# Substitutions in a minibinder against a polymerase nucleotidyl transferase domain

The target was a polymerase nucleotidyl transferase domain-containing protein from the FCB group.

Target sequence: MDPRASIRPVLDRMVQRLADEYAPERIVLFGSHAAGTADADSDIDLLIVKDTSERFLDRWTTVQRLLTGLHFSIPVETLHFSIPVETIVLTPTEVETRIESGDAFLHTILDQGEILYES

Starting minibinder: PSKEEKLENAAKEKEEFLEELAELAEETKEEVEQARKEGYSKEEVEALRQLYISELISQYRYHMKLQRKNRELILALN

The predicted pose of the binder on its target:
């Protein structure tokens, strides 16, 4: 009997955690899971739209630590365990600017992605 | 924008990302050194270093993947 597990319970928990603790404006699922071509080894790909003053790379760190439960001060144990999720965090202005500048991949994400959350 | 302008904009974004990643790498080196000065054990400091290296590699690999996909899509335009 094949397991009937899906990524939806995990995805729902990630979306709820982000909504509660990061308060983004939108979360968009893209990549193989959104296209219906994912297999058991596929990462979850999320575009997170958040009006933030954080530097681009600090946003990734903030989100990754939030989703893994790692509180960044000085970890006493190495957490090589990672959630199989990849994120990119853009502000609403950056989304608009990148689209106007011809970012074709971002256009595809917005056109074909699944909106998981919208504030 | 033209196809050439889209490619130029993508190249600028890649350059900016690489500059920001290099700055982050220097900052994480300083944080590891600060932890050593604060008296954390050798094992704890090494764990922190490995965590930061893993995170830098993950950001580099994913962003380069997205940059490559964007460039491929732009090149496919008429």
């Amino acid at each position: 009997m094949d397991p009937r597990a899906s990524i939806r319970p995990v995805l729902d928990r990630m979306v709820q955690r982000l909504a509660d603790e990061y308060a983004p404006e939108r979360i968009v699922l893209f990549g193989s899971h959104a296209a219906g071509t994912a297999d058991a080894d596929s990462d979850i790909d999320l575009l997170i739209v958040k009006d933030t003053s954080e530097r681009f790379l600090d946003r990734w760190t903030t989100v990754q630590r939030l989703l893994t439960g790692l509180h960044f001060s000085i970890p006493v144990e190495t957490l090589h365990f990672s959630i199989p999720v990849e994120t990119i965090v853009l502000t609403p202005t950056e989304v608009e600017t990148r689209i106007e500048s011809g970012d074709a991949f971002l256009h595809t994400i917005l056109d074909q992605g699944e909106i998981l959350y919208e504030s | 924008p033209s196809k050439e302008e889209k490619l130029e904009n993508a190249a600028k974004e890649k350059e900016e990302f690489l500059e920001e990643l290099a700055e982050l790498a220097e900052e994480t080196k300083e944080e590891v050194e600060q932890a050593r000065k604060e008296g954390y054990s050798k094992e704890e400091v090494e764990a922190l270093r490995q965590l930061y290296i893993s995170e830098l590699i993950s950001q580099y690999r994913y962003h380069m993947k997205l940059q490559r996909k964007n460039r491929e899509l732009i090149l496919a335009l008429n």

All structures and binding effects described here were computed, not measured.

Design 1. F17Y and E44Q ranked far lower than the starting design, which remained the reference. F17, in the binder's first helix, had packed against target F56 and L57, while E44 only grazed target P75. The variant had no reliable binding pose. A hydroxyl may have been unwelcome on that greasy patch, though neither substitution was tested alone.

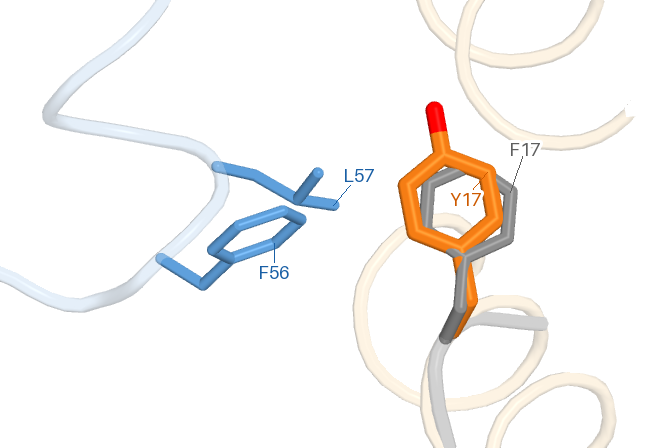
F17Y overlaid on the reference pose near target F56 and L57, with the old side chain gray, the new one orange and target residues blue. Each close-up shows one of several predicted models, with close polar atoms joined by dashes; the text follows the consensus of the predictions, so the two can differ.

Design 2. K6S with Y40H left predicted affinity about the same. Serine lay against target G102 as lysine had, suggesting that this contact did not need a long, charged side chain. Binder loop position 40 had no consistent contact before or after. The reference was kept.

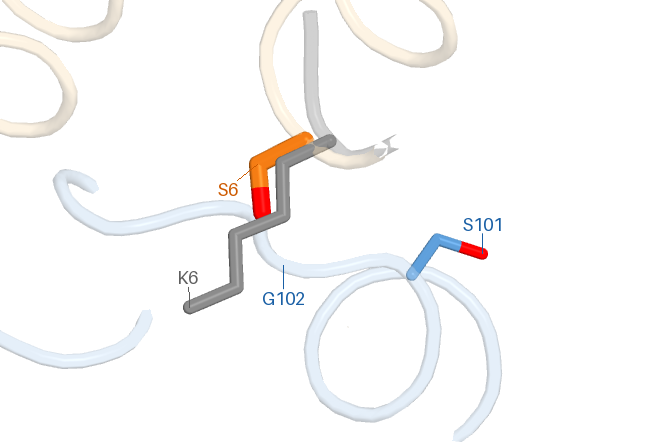
K6S beside target S101 and G102.

Design 3. L48Y and Y62K produced a large predicted loss. In the binder's second helix, L48 had packed on target F72, and Y62 had hydrogen-bonded to target D45 while resting on E86. Lysine might have suited those acids by charge, but it lacked the ring, and tyrosine added bulk at 48. No dependable pose emerged to distinguish these explanations.

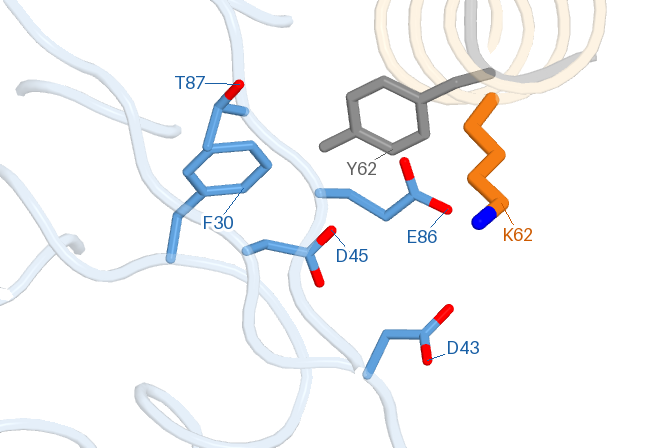
Y62K overlaid on the reference pose near target D43, D45 and E86.

Design 4. With E27Q and Q59Y, predicted affinity decreased sharply. E27 had formed a salt bridge with target R55, which neutral glutamine could not replace. Q59 had fitted against target L57 and W60, where a rigid ring may have been too bulky. The binder could not be placed with confidence.

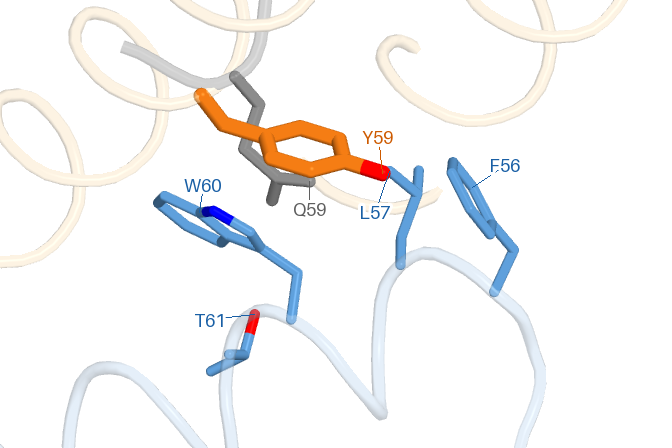
Q59Y near target L57 and W60.

Design 5. Y40F plus E55I made a much poorer predicted binder. E55 had both packed on target W60 and paired with target R65, and isoleucine could not supply the charge. Since Y40 had no regular contact, the missing salt bridge was the likelier cause, but the modelled pose was too uncertain to check.

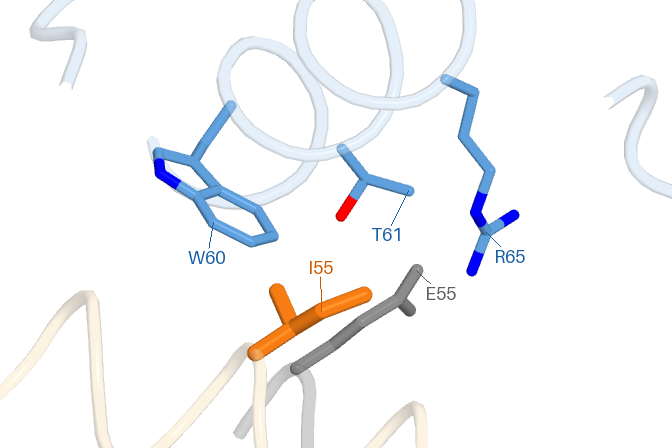
E55I overlaid on the reference pose near target W60 and R65.

Design 6. S58H and Q59M ranked higher and became the new reference. In the second helix, H58 kept serine's contact with target W60 and added a hydrogen bond to target E86. M59 packed on target L57 and W60 as glutamine had, with a flexible, nonpolar chain that plausibly suited them better. Elsewhere, binder E13 gained packing on target R98, and binder E20 gained packing and a salt bridge with target R55. The credit could not be divided between the substitutions.

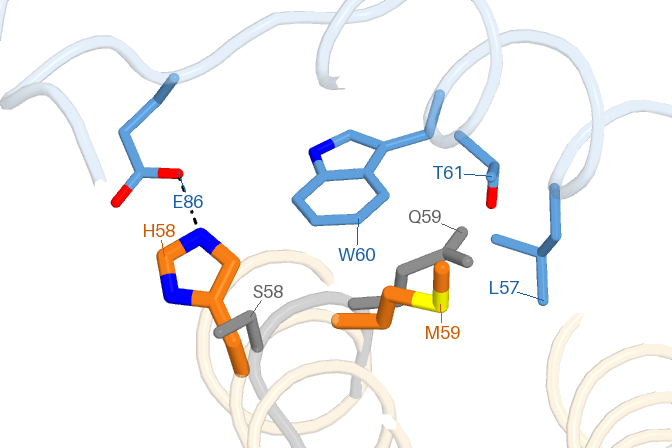
Q59M and S58H near target L57, W60 and E86.

Design 7. Predicted affinity decreased with E23L and K69R. Leucine gave up E23's salt bridge to target R55 and found no lasting contact, and binder E20 also lost its packing and salt bridge there. R69 lay on target F105 as lysine had. The weakened acidic cluster around R55 seemed the more likely explanation.

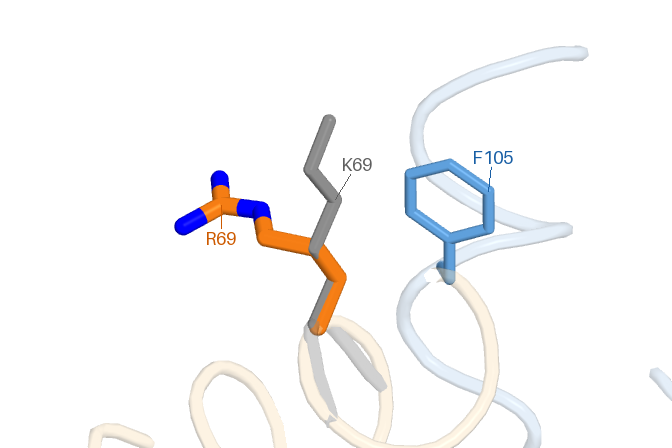
K69R beside target F105.

Design 8. L48Q with K69R ranked far below the reference. L48 had only brushed target I74 and V76, while K69 had packed on target F105. No credible pose was found. Because R69 had allowed one in design 7, suspicion fell on the polar glutamine at 48, although leucine's light contacts did not explain so large an effect.

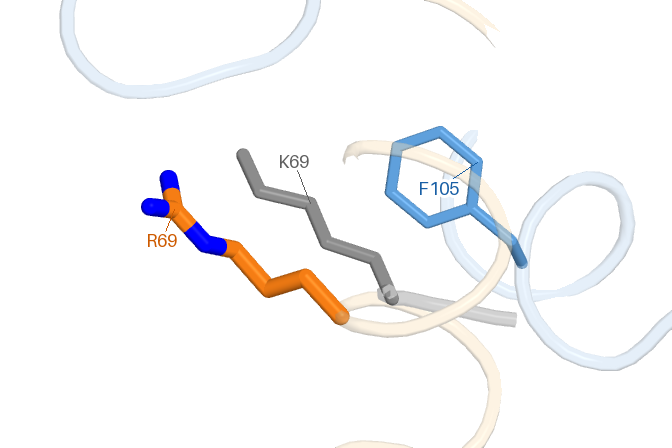
K69R overlaid on the reference pose beside target F105.

Design 9. E20Y, Y62F and L66Q together gave a large predicted loss. E20, in the first helix, had paired with target R55 and hydrogen-bonded to the backbone of target F56 and L57, a role that tyrosine was ill suited to fill. F62 lacked the hydroxyl for bonding to target D45, and Q66 replaced a leucine packed on target I88 and F105. The pose became unreliable, and no single cause could be assigned.

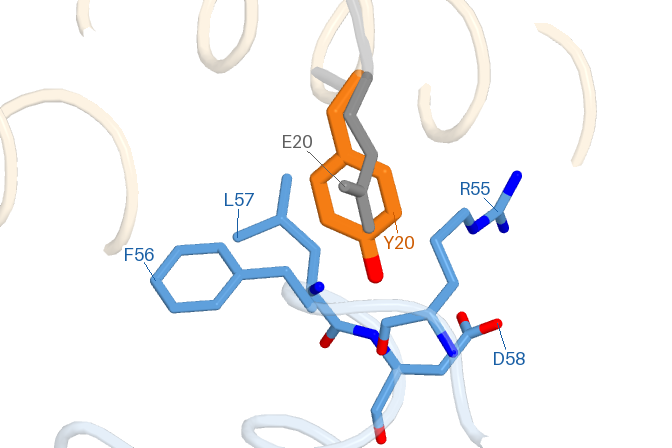
E20Y overlaid on the reference pose near target R55, F56 and L57.

Design 10. The variant carrying E20V and Q50E was a far poorer predicted binder. Its placement on the target was uncertain. Q50 had made no persistent contact, which pointed toward position 20: valine could provide neither the salt bridge to target R55 nor the hydrogen bonds to the adjacent backbone.

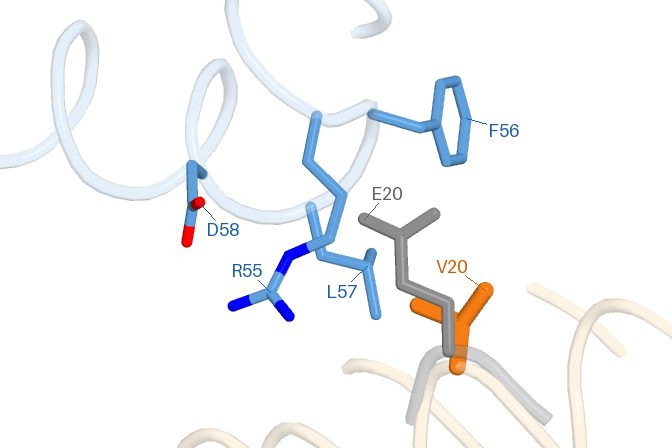
E20V overlaid on the reference pose near target R55, F56 and L57.

Design 11. A47N and K69I ranked lower. N47 lost alanine's faint contact with target V76, while I69 still packed on target F105. These small contact changes left the result largely unexplained, though both new residues generally favor helices less than those they replaced.

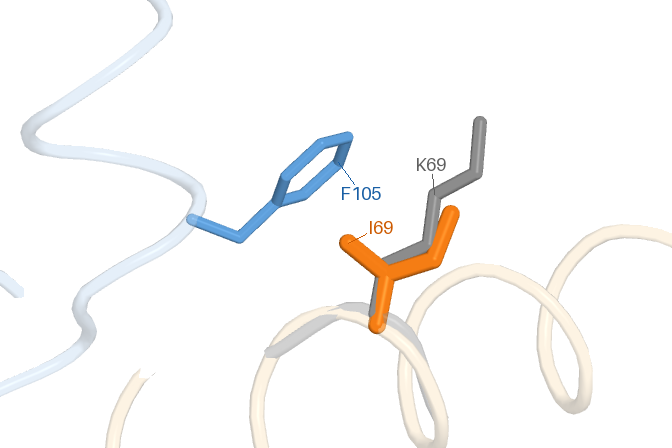
K69I beside target F105.

Design 12. Predicted affinity fell steeply with F17M, L51K and K69I. Methionine removed the ring that had packed on target F56 and L57, and K51 put a positive charge where leucine had grazed target R65. Either could have explained the lack of a trustworthy pose, since I69 had permitted one in design 11.

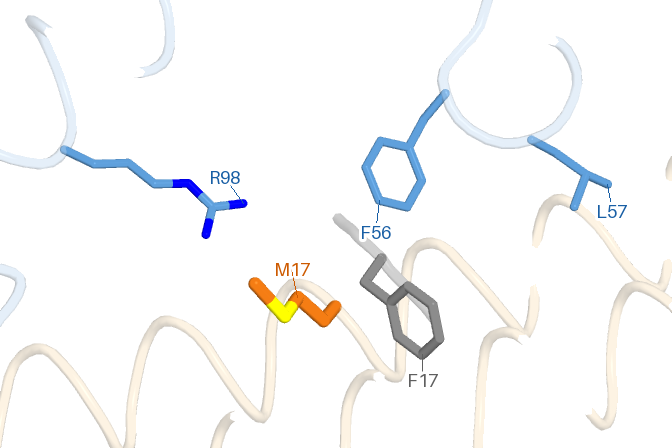
F17M near target F56, L57 and R98.

Design 13. P1A, L24M and N70L ranked much lower. N70, late in the second helix, had hydrogen-bonded to the backbone of target A104 and F105 and packed on D103 and F105. Leucine kept only the F105 packing. A1 lost proline's contact with target S101, while M24 stayed on target L57. Binder N9 also let go of S101, and binder E13 lost its packing on R98. New contacts, including a salt bridge from binder K65 to target D43, apparently did not offset the loosened grip on this region.

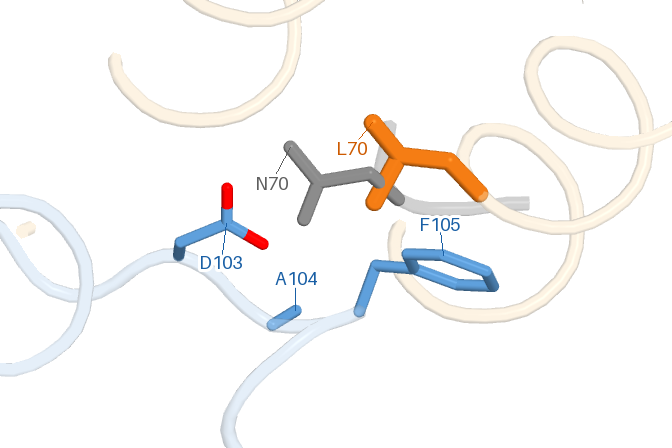
N70L near target D103, A104 and F105.

Design 14. E13S with E38L brought a predicted loss. E13 had packed and formed a salt bridge with target R98, while sitting close to the like charge of target D103. Serine removed that repulsion but scarcely reached R98, so lost contact may have outweighed the relief. Position 38 stayed out of the interface.

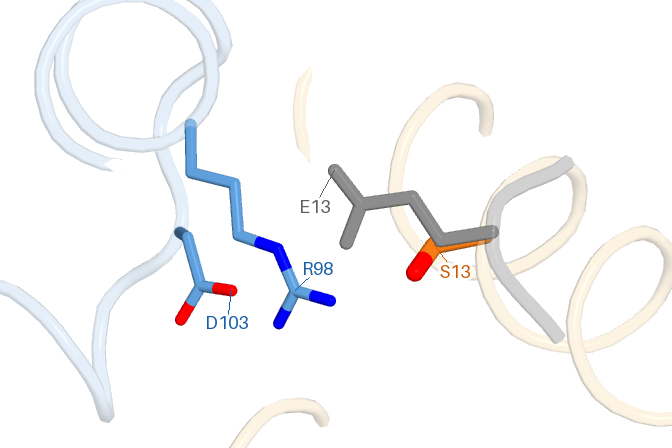
E13S near target R98 and D103.

Design 15. N9L, E20R and E23F yielded a much poorer predicted binder. Leucine could not reproduce N9's hydrogen bond to the backbone of target S101. The other substitutions removed acids paired with target R55, and R20 probably repelled it. No convincing pose remained.

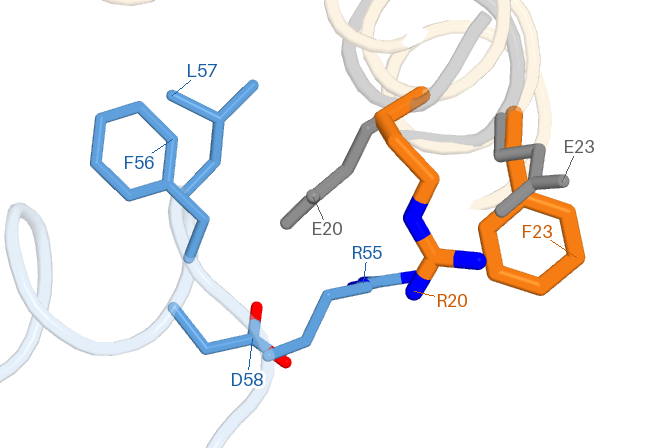
E20R and E23F overlaid on the reference pose near target R55, F56 and L57.

Design 16. P1Q, A47Y and N70L caused a large decrease in predicted affinity. As in design 13, the binder gave up the proline on target S101 and the asparagine bonded to the backbone of target A104 and F105. Tyrosine may also have crowded the spot where A47 skimmed target V76, but the pose was too doubtful to tell.

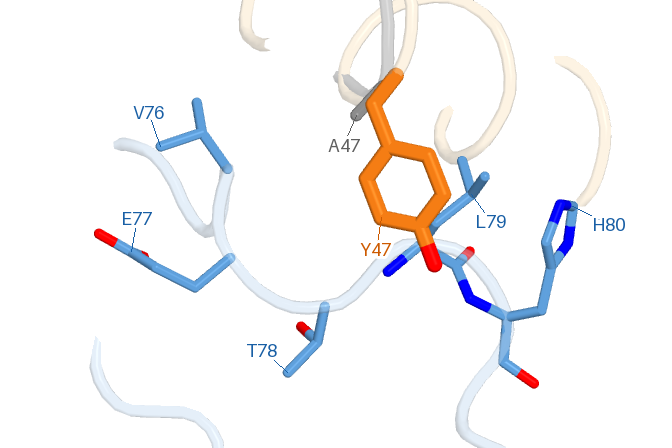
A47Y overlaid on the reference pose near target V76, E77 and T78.

Design 17. Y40K, M59Q and Y62I ranked far lower, with no well-defined pose. Y40 had lightly touched target I74, and Q59 undid part of design 6 beside target L57 and W60. I62 lacked both the ring that had packed on target E86 and I88 and the hydroxyl bonded to D45. Every design replacing Y62 had fared badly, suggesting a need for tyrosine, though other substitutions always came along.

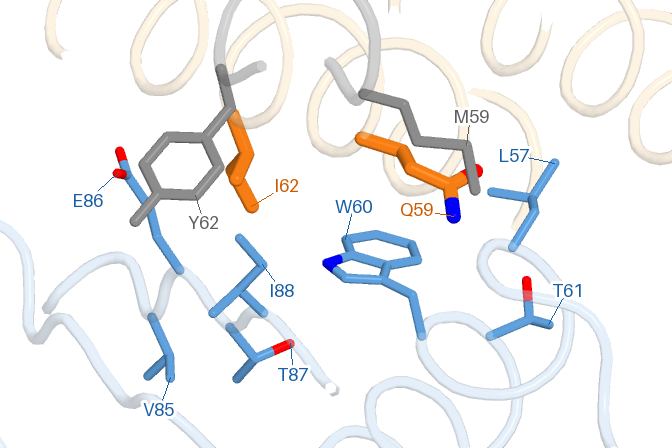
Y62I and M59Q near target L57, W60, E86 and I88.

Design 18. Predicted affinity increased with K6A, E13L and L66N, and this design became the reference. A6 stayed against target G102, which binder P1 now also touched. L13 gave up the salt bridge but still packed on target R98, with no charge to repel D103. The contrast with serine in design 14 suggested that packing mattered more here than charge. N66 kept contact with target F105 but lost I88, so its contacts offered no clear benefit. No substitution's contribution was isolated.

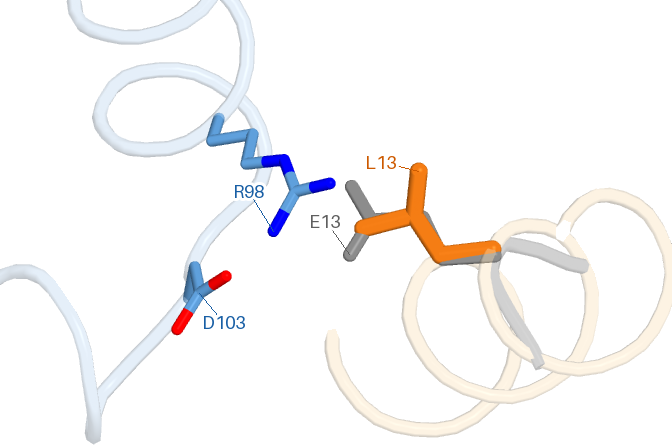
E13L near target R98 and D103.

Design 18 was the best overall and ranked far higher than the start, with a confidently predicted interface. It carried S58H and Q59M from design 6, plus K6A, E13L and L66N.

Final minibinder: PSKEEALENAAKLKEEFLEELAELAEETKEEVEQARKEGYSKEEVEALRQLYISELIHMYRYHMKNQRKNRELILALN

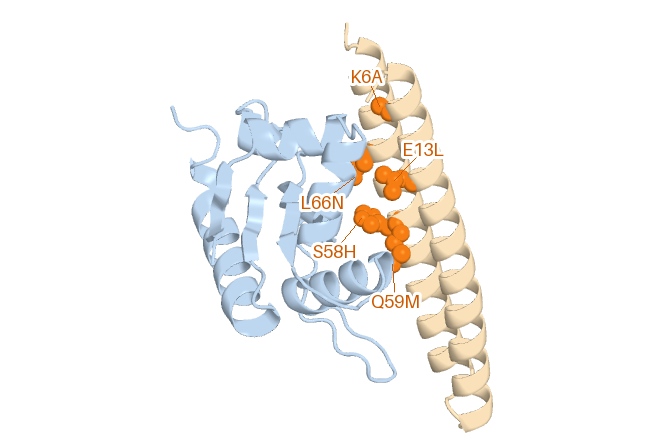
The final complex, with the target pale blue, the binder pale orange and side chains that differ from the start as orange spheres.

The predictions favored nonpolar packing on target L57 and W60, supplied by binder F17, L21, L24 and M59, with H58 bridging target W60 and E86. They favored acids at binder 20, 23 and 27 around target R55, and at 55 facing target R65. Binder Y62 offered a ring for target E86 and I88 and a hydroxyl for D45. Along target S101 to F105, the preferred designs kept backbone hydrogen bonds from binder N9 and N70, with K69 and L73 on F105. A small residue sufficed at binder 6, and leucine suited 13, against target R98.

Because substitutions always came in groups, these preferences remained inferences. The predictions argued against removing the acids near target R55 and R65, trading backbone-bonding side chains for hydrophobic ones, replacing binder F17, L48 or Y62, or placing a bulky ring at binder 59.